# Fitting a minibinder to a recombinase zinc beta ribbon protein

A phenylalanine side chain projects from a helix of our target, offering a flat, nonpolar surface for a binder to lean on. The target is a recombinase zinc beta ribbon domain-containing protein from Caulobacteraceae.

Here is its sequence: MANAAGTATPDSLTDRCGTFVATDIRIRRLLMRWGDLESDAAKNYSWFKLTRREQLESAQGQEMARIDRELSRLFREREKLLKSLPQSVATDPTAIAAKIAAAAKAIDPEDHEEVHHLLSGATRDMAAMRCPGCNQPLVTEAWIGWSTRVDQGGRV

We start from this 68-residue minibinder: MIRKLYERLKSLPPKFDNDDELEFLILSNNLKRLEGHYKKYGPVPAIIRAIKIVEKKMEEQAKKVEKK

Predicted structure:
Amino acid sequence: MANAAGTATPDSLTDRCGTFVATDIRIRRLLMRWGDLESDAAKNYSWFKLTRREQLESAQGQEMARIDRELSRLFREREKLLKSLPQSVATDPTAIAAKIAAAAKAIDPEDHEEVHHLLSGATRDMAAMRCPGCNQPLVTEAWIGWSTRVDQGGRV
Amino acid sequence: MIRKLYERLKSLPPKFDNDDELEFLILSNNLKRLEGHYKKYGPVPAIIRAIKIVEKKMEEQAKKVEKK
Repeated sequence: MANAAGTATPDSLTDRCGTFVATDIRIRRLLMRWGDLESDAAKNYSWFKLTRREQLESAQGQEMARIDRELSRLFREREKLLKSLPQSVATDPTAIAAKIAAAAKAIDPEDHEEVHHLLSGATRDMAAMRCPGCNQPLVTEAWIGWSTRVDQGGRV
Repeated sequence: MIRKLYERLKSLPPKFDNDDELEFLILSNNLKRLEGHYKKYGPVPAIIRAIKIVEKKMEEQAKKVEKK
């Protein structure tokens, strides 16, 4: 434990689930930002008539290119997590709840409303449980319960 | 050089009689790009959500264009 302070340790399953959730949020924010930049460029000059080289000479074009590179990185990271998370065995209740929270975040609640509600409900049920032996909370990661609740009612 | 080009393009007369039609074109191009991401990366929820947001905006914008 302390011996790993100067050496990177593998992320826990709970941490990787949190990264997956954060990655989806960041991808959506970047997609919307990209669109806003194009809209600004198109309203201010004849953006669609410019060559790619000319577009890249503008501030909007440079930022849009940066976003494209970051999106590529994030999509690859997301795909790696999506392939590895189902294969990872959860060995404690917090890790199980984290996997369910990631699954709920992996589906669009507008397209899969009933499934999203089932997953969100299961996470909330686990967050409310206590260990029979010690009466401590079963799940110790606050973001799991909060994230699920927020997704039910809208955006945060 | 780019500043001189930018200023020349800004001085050109508008291509559209109607700002509502320009906004619809902008949204249409954004949707086309998002559909490209969908084709390339698959049914990623962030992409699907962004597409739905833009589609809703396009529906509202189409009503504005038709009312004129």

That ring is target Phe75, and the binder meets it with Tyr41, Val44 and Ile47, where helix 2 turns into helix 3. Helix 2 also runs past target Leu31, Trp34 and Phe48, while helix 3 reaches target Arg28 and an acidic loop from Asp108 to Asp111.

All the structures and outcomes we discuss come from computation, with nothing measured at the bench. Every mutation is in the binder, and each variant is built on the running best and compared with it.

## Around the starting interface

Our first variant combines p.Glu23Leu, p.Ile47Leu and p.Ile53Asp. Glu23, on helix 2, grazes target Ser39. On helix 3, Ile47 rests against target Phe75, and Ile53 has no regular partner. Predicted binding is greatly reduced, and the binder cannot be placed reliably. Reshaping the side chain against Phe75 may spoil the fit, but any of the three mutations could be responsible.

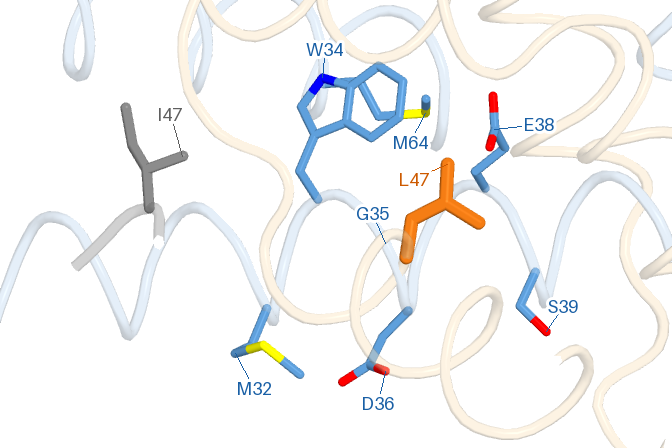
The mutation p.Ile47Leu is overlaid on the earlier pose, with the old side chain gray, the new one orange, and target residues including Met32, Trp34 and Glu38 blue. The close-ups each come from a single predicted structure, whose polar contacts are dashed; the text counts only contacts that most of the models share.

Next, p.Lys15Asp reverses the charge of a loop lysine lying close to the similarly charged target Lys49. The calculation disfavors it. We might expect repulsion to turn into attraction, but no dependable pose emerges, so the contacts offer no explanation.

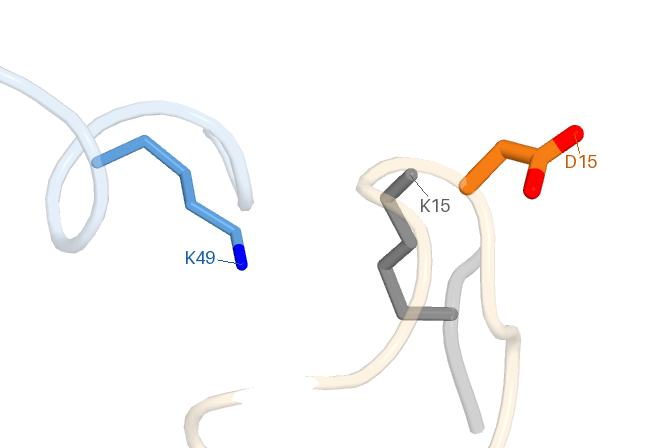
Here is p.Lys15Asp with target Lys49.

Now take p.Lys15Arg, p.Ile26Val and p.Ile47Arg together. Lys15 neighbors target Lys49, Ile26 on helix 2 nestles against target Ser39, Ala42 and Phe48, and Ile47 touches target Phe75. This set is predicted to be very harmful, leaving the binder's position uncertain. A charge beside the phenylalanine is a plausible cause, as is the packing lost with a shorter valine.

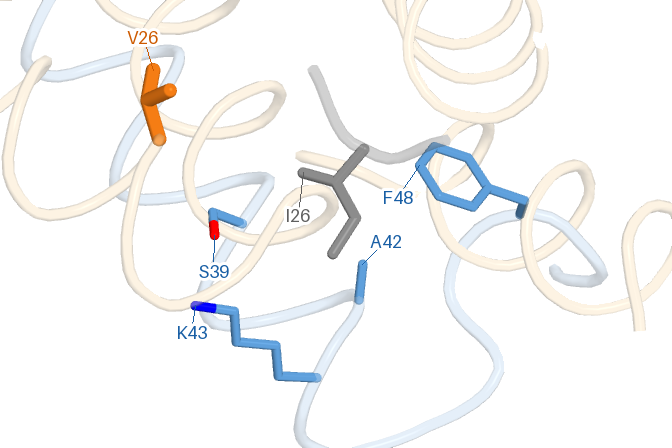
Overlaid on the earlier pose, p.Ile26Val appears with target Ser39, Ala42, Lys43 and Phe48.

The following variant carries p.Lys10Glu, p.Ala46Leu and p.Ile53Arg. Lys10, on helix 1, and Ile53 make no consistent target contact, while Ala46, early in helix 3, lies against target Ile27 and Arg28. Predicted binding falls sharply, with no well-defined complex. Perhaps leucine needs more room than the alanine's site offers, though it is not tested alone.

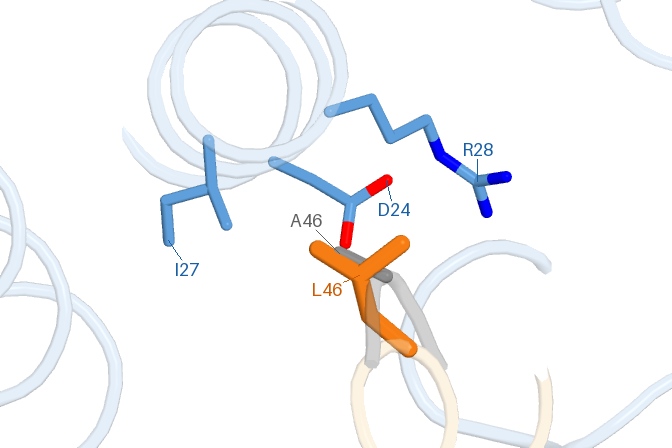
We see p.Ala46Leu with target Asp24, Ile27 and Arg28.

Consider p.Arg33Val, p.Ala46Gln and p.Arg49Pro. Arg33, on helix 2, lies on target Trp34 and forms a salt bridge with target Asp68. Ala46 meets target Ile27 and Arg28, and Arg49 brushes that arginine and the acidic loop. The combination is strongly disfavored by the calculation and yields no trustworthy pose. Each mutation is suspect: valine cannot make the salt bridge, glutamine adds bulk, and proline lacks the backbone NH that helps hold a helix together.

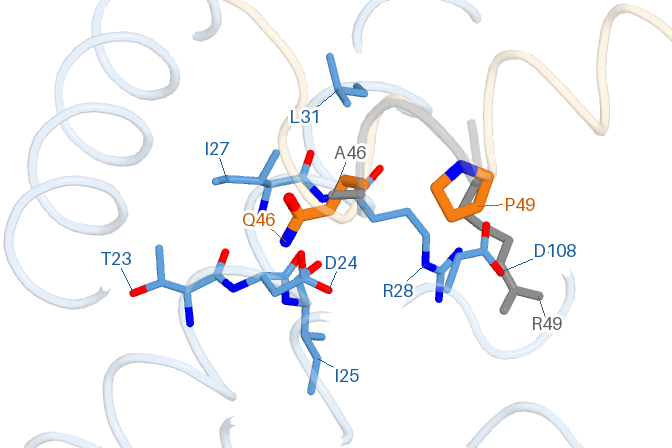
The earlier pose frames p.Ala46Gln and p.Arg49Pro, with target residues including Asp24, Ile27, Arg28 and Asp108.

With p.Leu34Val, we trim one carbon from a helix 2 residue that touches target Leu31. Predicted binding is much reduced, and the binder has no clear placement. Valine is shorter and branches next to the backbone, so it may both reach Leu31 poorly and suit the helix less.

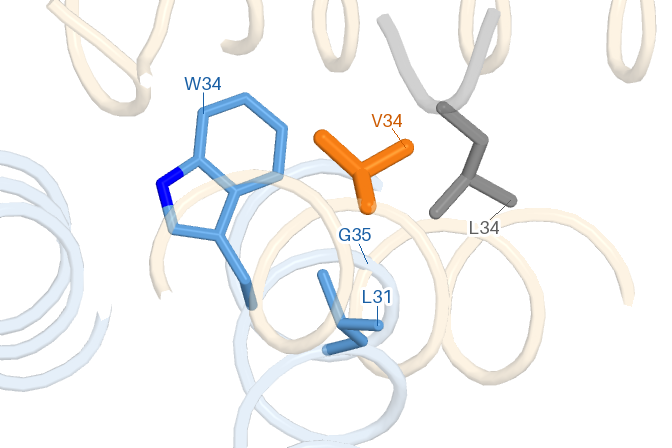
On the earlier pose, p.Leu34Val is drawn with target Leu31, Trp34 and Gly35.

Farther along helix 3, p.Lys56Tyr replaces a lysine with no lasting target contact. The mutation is predicted to be harmful. The tyrosine finds no steady partner either, and although binder Leu22 gains a contact with target Phe48, nothing in the contacts explains the loss.

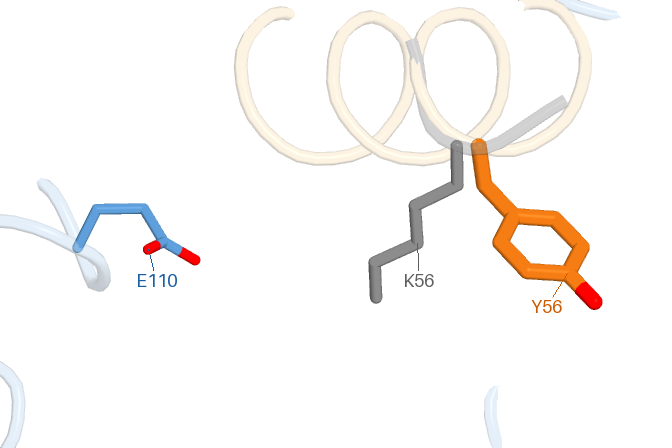
This view shows p.Lys56Tyr and target Glu110.

What about p.Ile48His, where a helix 3 isoleucine leans on target Asp108? The calculation disfavors it, and the pose becomes uncertain. A polar ring may look like a natural neighbor for aspartate, but the isoleucine's nonpolar shape possibly matters more.

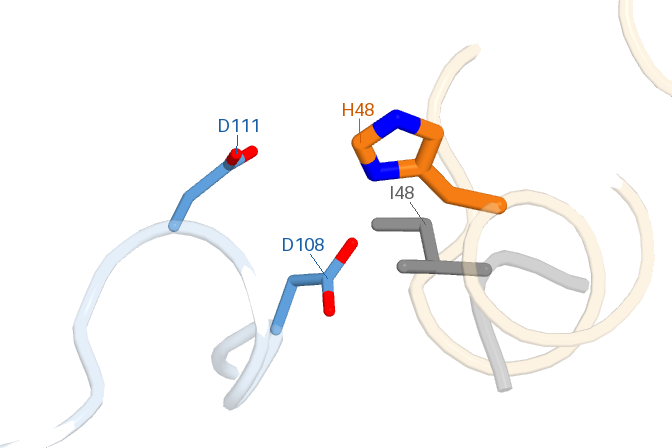
Target Asp108 and Asp111 accompany p.Ile48His.

Then comes p.Glu23Tyr, at the glutamate that skims target Ser39. Predicted binding drops steeply, with no reliable structure to inspect. Target Lys43 is nearby, so losing a negative charge could be costly, or the ring may simply fit badly.

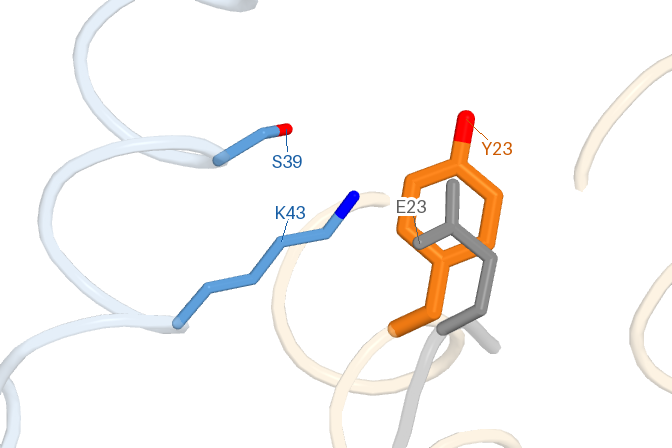
Here p.Glu23Tyr is shown with target Ser39 and Lys43.

## The surface around target Phe75

Still on the starting design, we come to p.His37Tyr. This helix 2 histidine makes only glancing contact with target Leu31, Leu71 and Phe75. Predicted binding is improved, and the variant becomes the running best. Tyr37 settles against all three residues and forms a hydrogen bond to target Asp68. The likely reason is that tyrosine matches a mixed surface: its larger ring covers the nonpolar patch while its hydroxyl reaches the carboxylate at the edge.

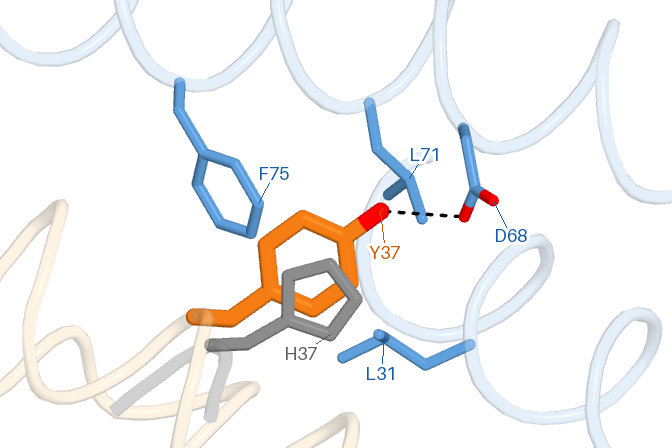
We see p.His37Tyr among target Leu31, Asp68, Leu71 and Phe75.

On that background, we combine p.Leu25Tyr, p.Tyr37Ala and p.Val44Leu. Leu25, on helix 2, touches target Phe48, Tyr37 holds the contacts just described, and Val44, in the loop, sits against target Phe75 and Arg78. The calculation strongly disfavors the result and cannot place it with confidence. Removing the ring at position 37 is a likely contributor, though the other mutations cloud the picture.

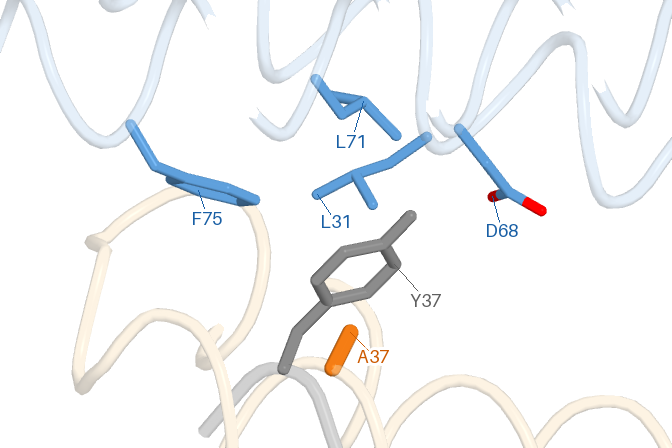
Laid onto the earlier pose, p.Tyr37Ala appears with target Leu31, Asp68, Leu71 and Phe75.

A single mutation, p.Tyr37Val, puts a small branched residue in place of the tyrosine spanning that patch. It is predicted to be very harmful. Val37 keeps only the contact with target Phe75. Elsewhere, binder Pro45 trades target Asp108 for Pro109, and binder Ala46 gains packing and a backbone hydrogen bond with target Asp24, while binder Lys52 loses its salt bridges to target Asp108 and Asp111. This suggests that the tyrosine helps seat helix 3 as well as filling its own site.

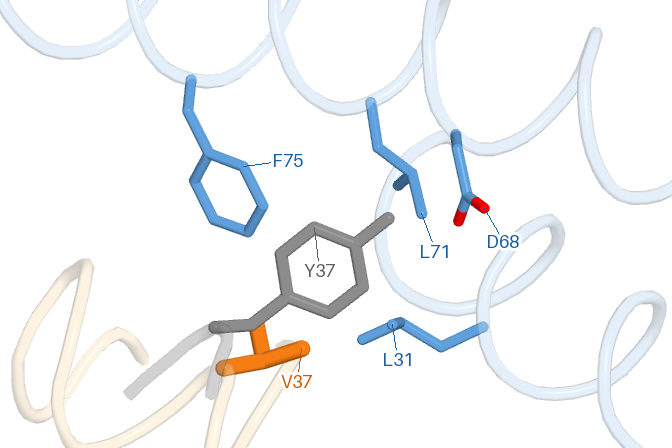
This close-up shows p.Tyr37Val with target Leu31, Asp68, Leu71 and Phe75.

Our next set is p.Val44Pro, p.Ala50Ser and p.Lys52Tyr. Val44 contacts target Phe75 and Arg78, Ala50 on helix 3 just reaches target Leu31, and Lys52 pairs with target Asp108, Glu110 and Asp111. Predicted binding is greatly reduced, and no convincing pose is found. Tyrosine cannot replace those salt bridges, and proline may distort the binder's loop, but we cannot separate the effects.

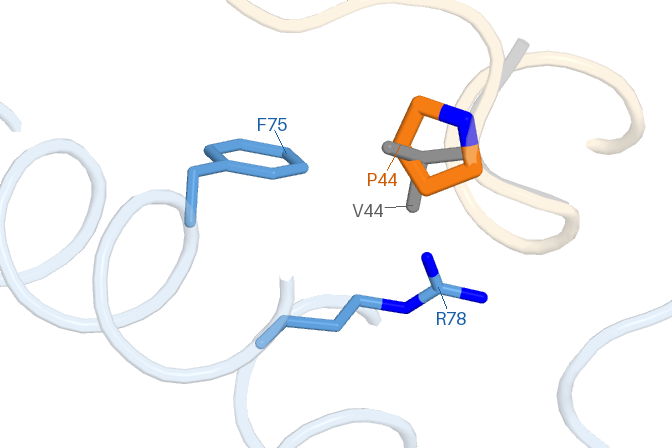
Target Phe75 and Arg78 are drawn with p.Val44Pro.

## Target Arg28, Leu31 and the rim of the site

Now we try p.Leu5His, p.Ile47Phe and p.Arg49His. Leu5, on helix 1, lightly touches target Glu54 and Glu57, Ile47 meets target Phe75, and Arg49 sits near the like charge of target Arg28. The trio is heavily disfavored by the calculation, with the binding mode unresolved. Crowding between the new phenylalanine and Phe75 is one possible cause.

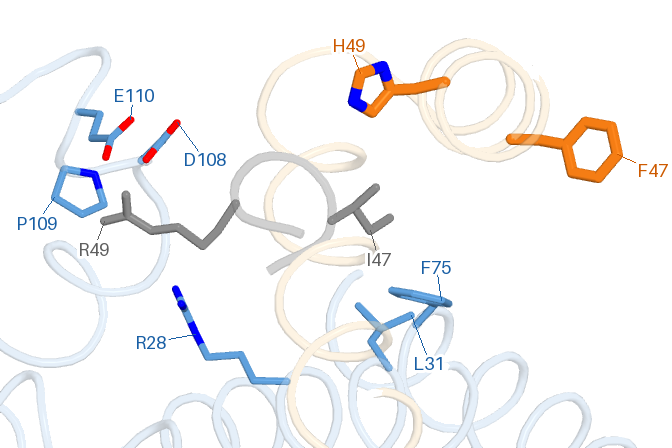
Superimposed on the earlier pose, p.Arg49His and p.Ile47Phe appear with target residues including Arg28, Leu31 and Phe75.

On its own, p.Arg49Glu reverses the positive charge facing target Arg28. Predicted binding is reduced, even though Glu49 does form a salt bridge with that arginine. The new contact does not explain the result. One possibility is that the target's nearby acidic loop makes a negative charge unwelcome.

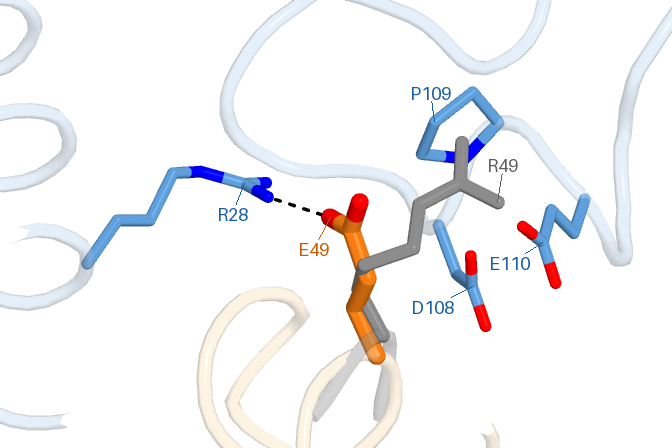
Here is p.Arg49Glu with target Arg28, Asp108, Pro109 and Glu110.

We return to the leucine resting on target Leu31 with p.Leu34Met. This mutation is predicted to be harmful. Met34 keeps the contact, and binder Pro14 gains one with target Lys49. Since both a shorter and a more flexible replacement fare worse, leucine's particular shape seems to suit position 34.

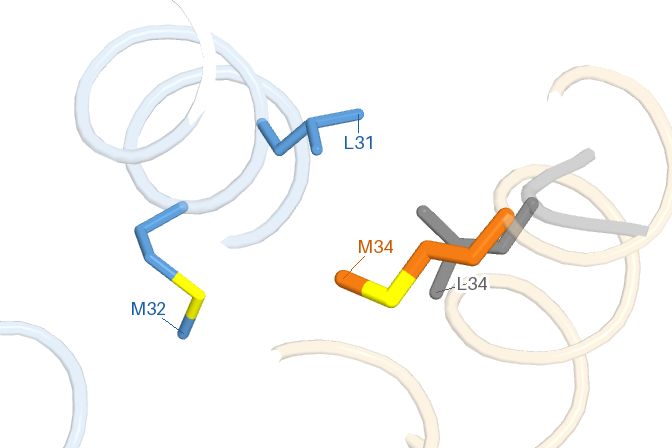
We see p.Leu34Met beside target Leu31 and Met32.

Another combination brings together p.Leu25Tyr, p.Arg49Gln and p.Ala50Arg. Leu25 lies against target Phe48, Arg49 faces target Arg28, and Ala50 scarcely reaches target Leu31. Predicted binding is greatly improved, and all three mutations join Tyr37 in the running best.

Tyr25 keeps the contact with target Phe48, now between two aromatic residues. Gln49 hydrogen-bonds to target Arg28 and rests on target Pro109, and its neutral amide plausibly suits a spot between positive and negative charges. Arg50 lies across target Leu31 and Met32, probably using the hydrocarbon stretch of its long side chain. No variant isolates these mutations, so the credit belongs to the set.

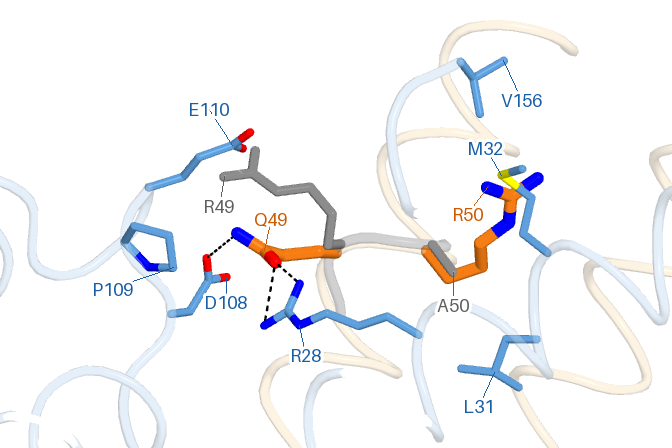
This view shows p.Arg49Gln and p.Ala50Arg with target residues including Arg28, Leu31, Met32 and Pro109.

From there, p.Ile53Lys puts a charge at a helix 3 position without a regular target partner. Predicted binding is essentially unchanged, and the running best keeps its isoleucine. The lysine also makes no lasting contact, which probably explains the indifference.

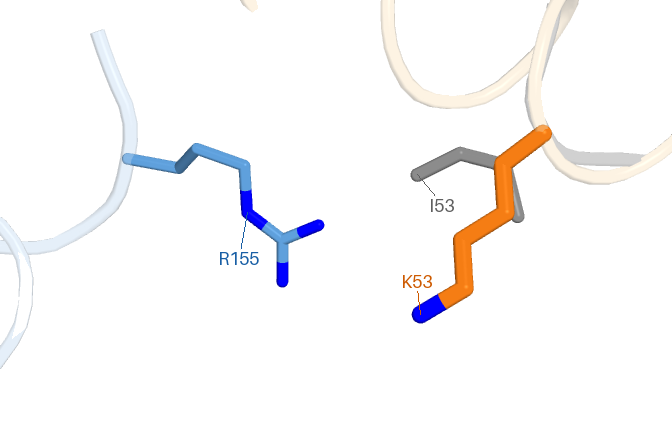
Target Arg155 is drawn with p.Ile53Lys.

On helix 2, p.Ser28Ala removes the hydroxyl from a serine that has no consistent contact with the target. The mutation is predicted to be harmless but brings no clear gain, and it is not kept. Alanine likewise engages nothing on the target, suggesting that this position lies outside the interface.

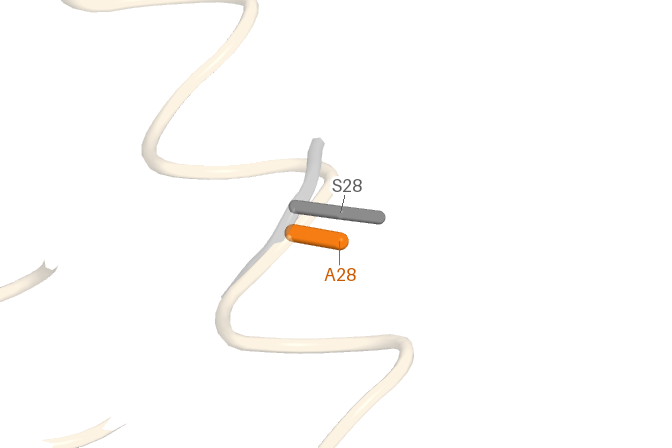
Here is p.Ser28Ala, with no target residue near enough to draw.

## The interface as a whole

The best design overall carries p.Leu25Tyr, p.His37Tyr, p.Arg49Gln and p.Ala50Arg. Its predicted binding is greatly improved over the start, and its interface is modelled with confidence.

Its sequence is: MIRKLYERLKSLPPKFDNDDELEFYILSNNLKRLEGYYKKYGPVPAIIQRIKIVEKKMEEQAKKVEKK

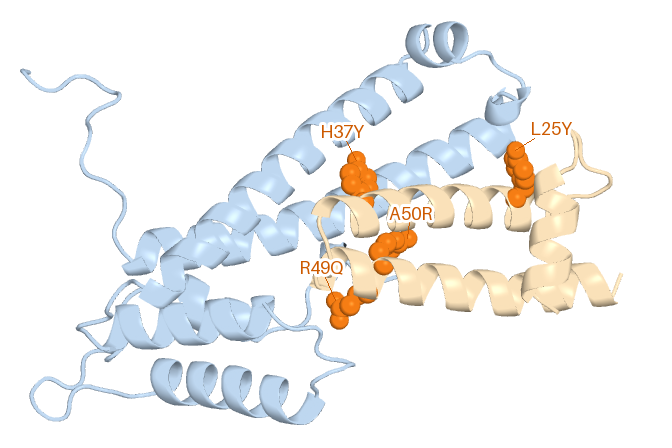
The whole final complex shows the target in pale blue and the binder in pale orange, with side chains that differ from the start as orange spheres.

So what does this target want? Around target Phe75, the predictions favor a nonpolar cluster of binder Tyr37, Tyr41, Val44 and Ile47. The clearest evidence is for Tyr37, whose ring covers the patch while its hydroxyl reaches target Asp68. Along helix 2, they favor leucine at 34 and glutamate at 23, which pairs with target Lys43 in the final model. That model also has binder Arg33 against target Trp34 and Asp68, binder Ile26 against target Ser39 and Ala42, and binder Tyr25 on target Phe48.

On helix 3, the favored arrangement has a small residue at 46, isoleucine at 48, a neutral hydrogen-bonding side chain at 49, a long one at 50 over target Leu31 and Met32, and a positive charge at 52 for the acidic loop. Much of that evidence comes from combined mutations.

The predictions argue against shrinking binder residues 34 or 37, placing tyrosine at 23 or 56, and introducing an acid at 15 or 49 simply because a positive target residue is close by.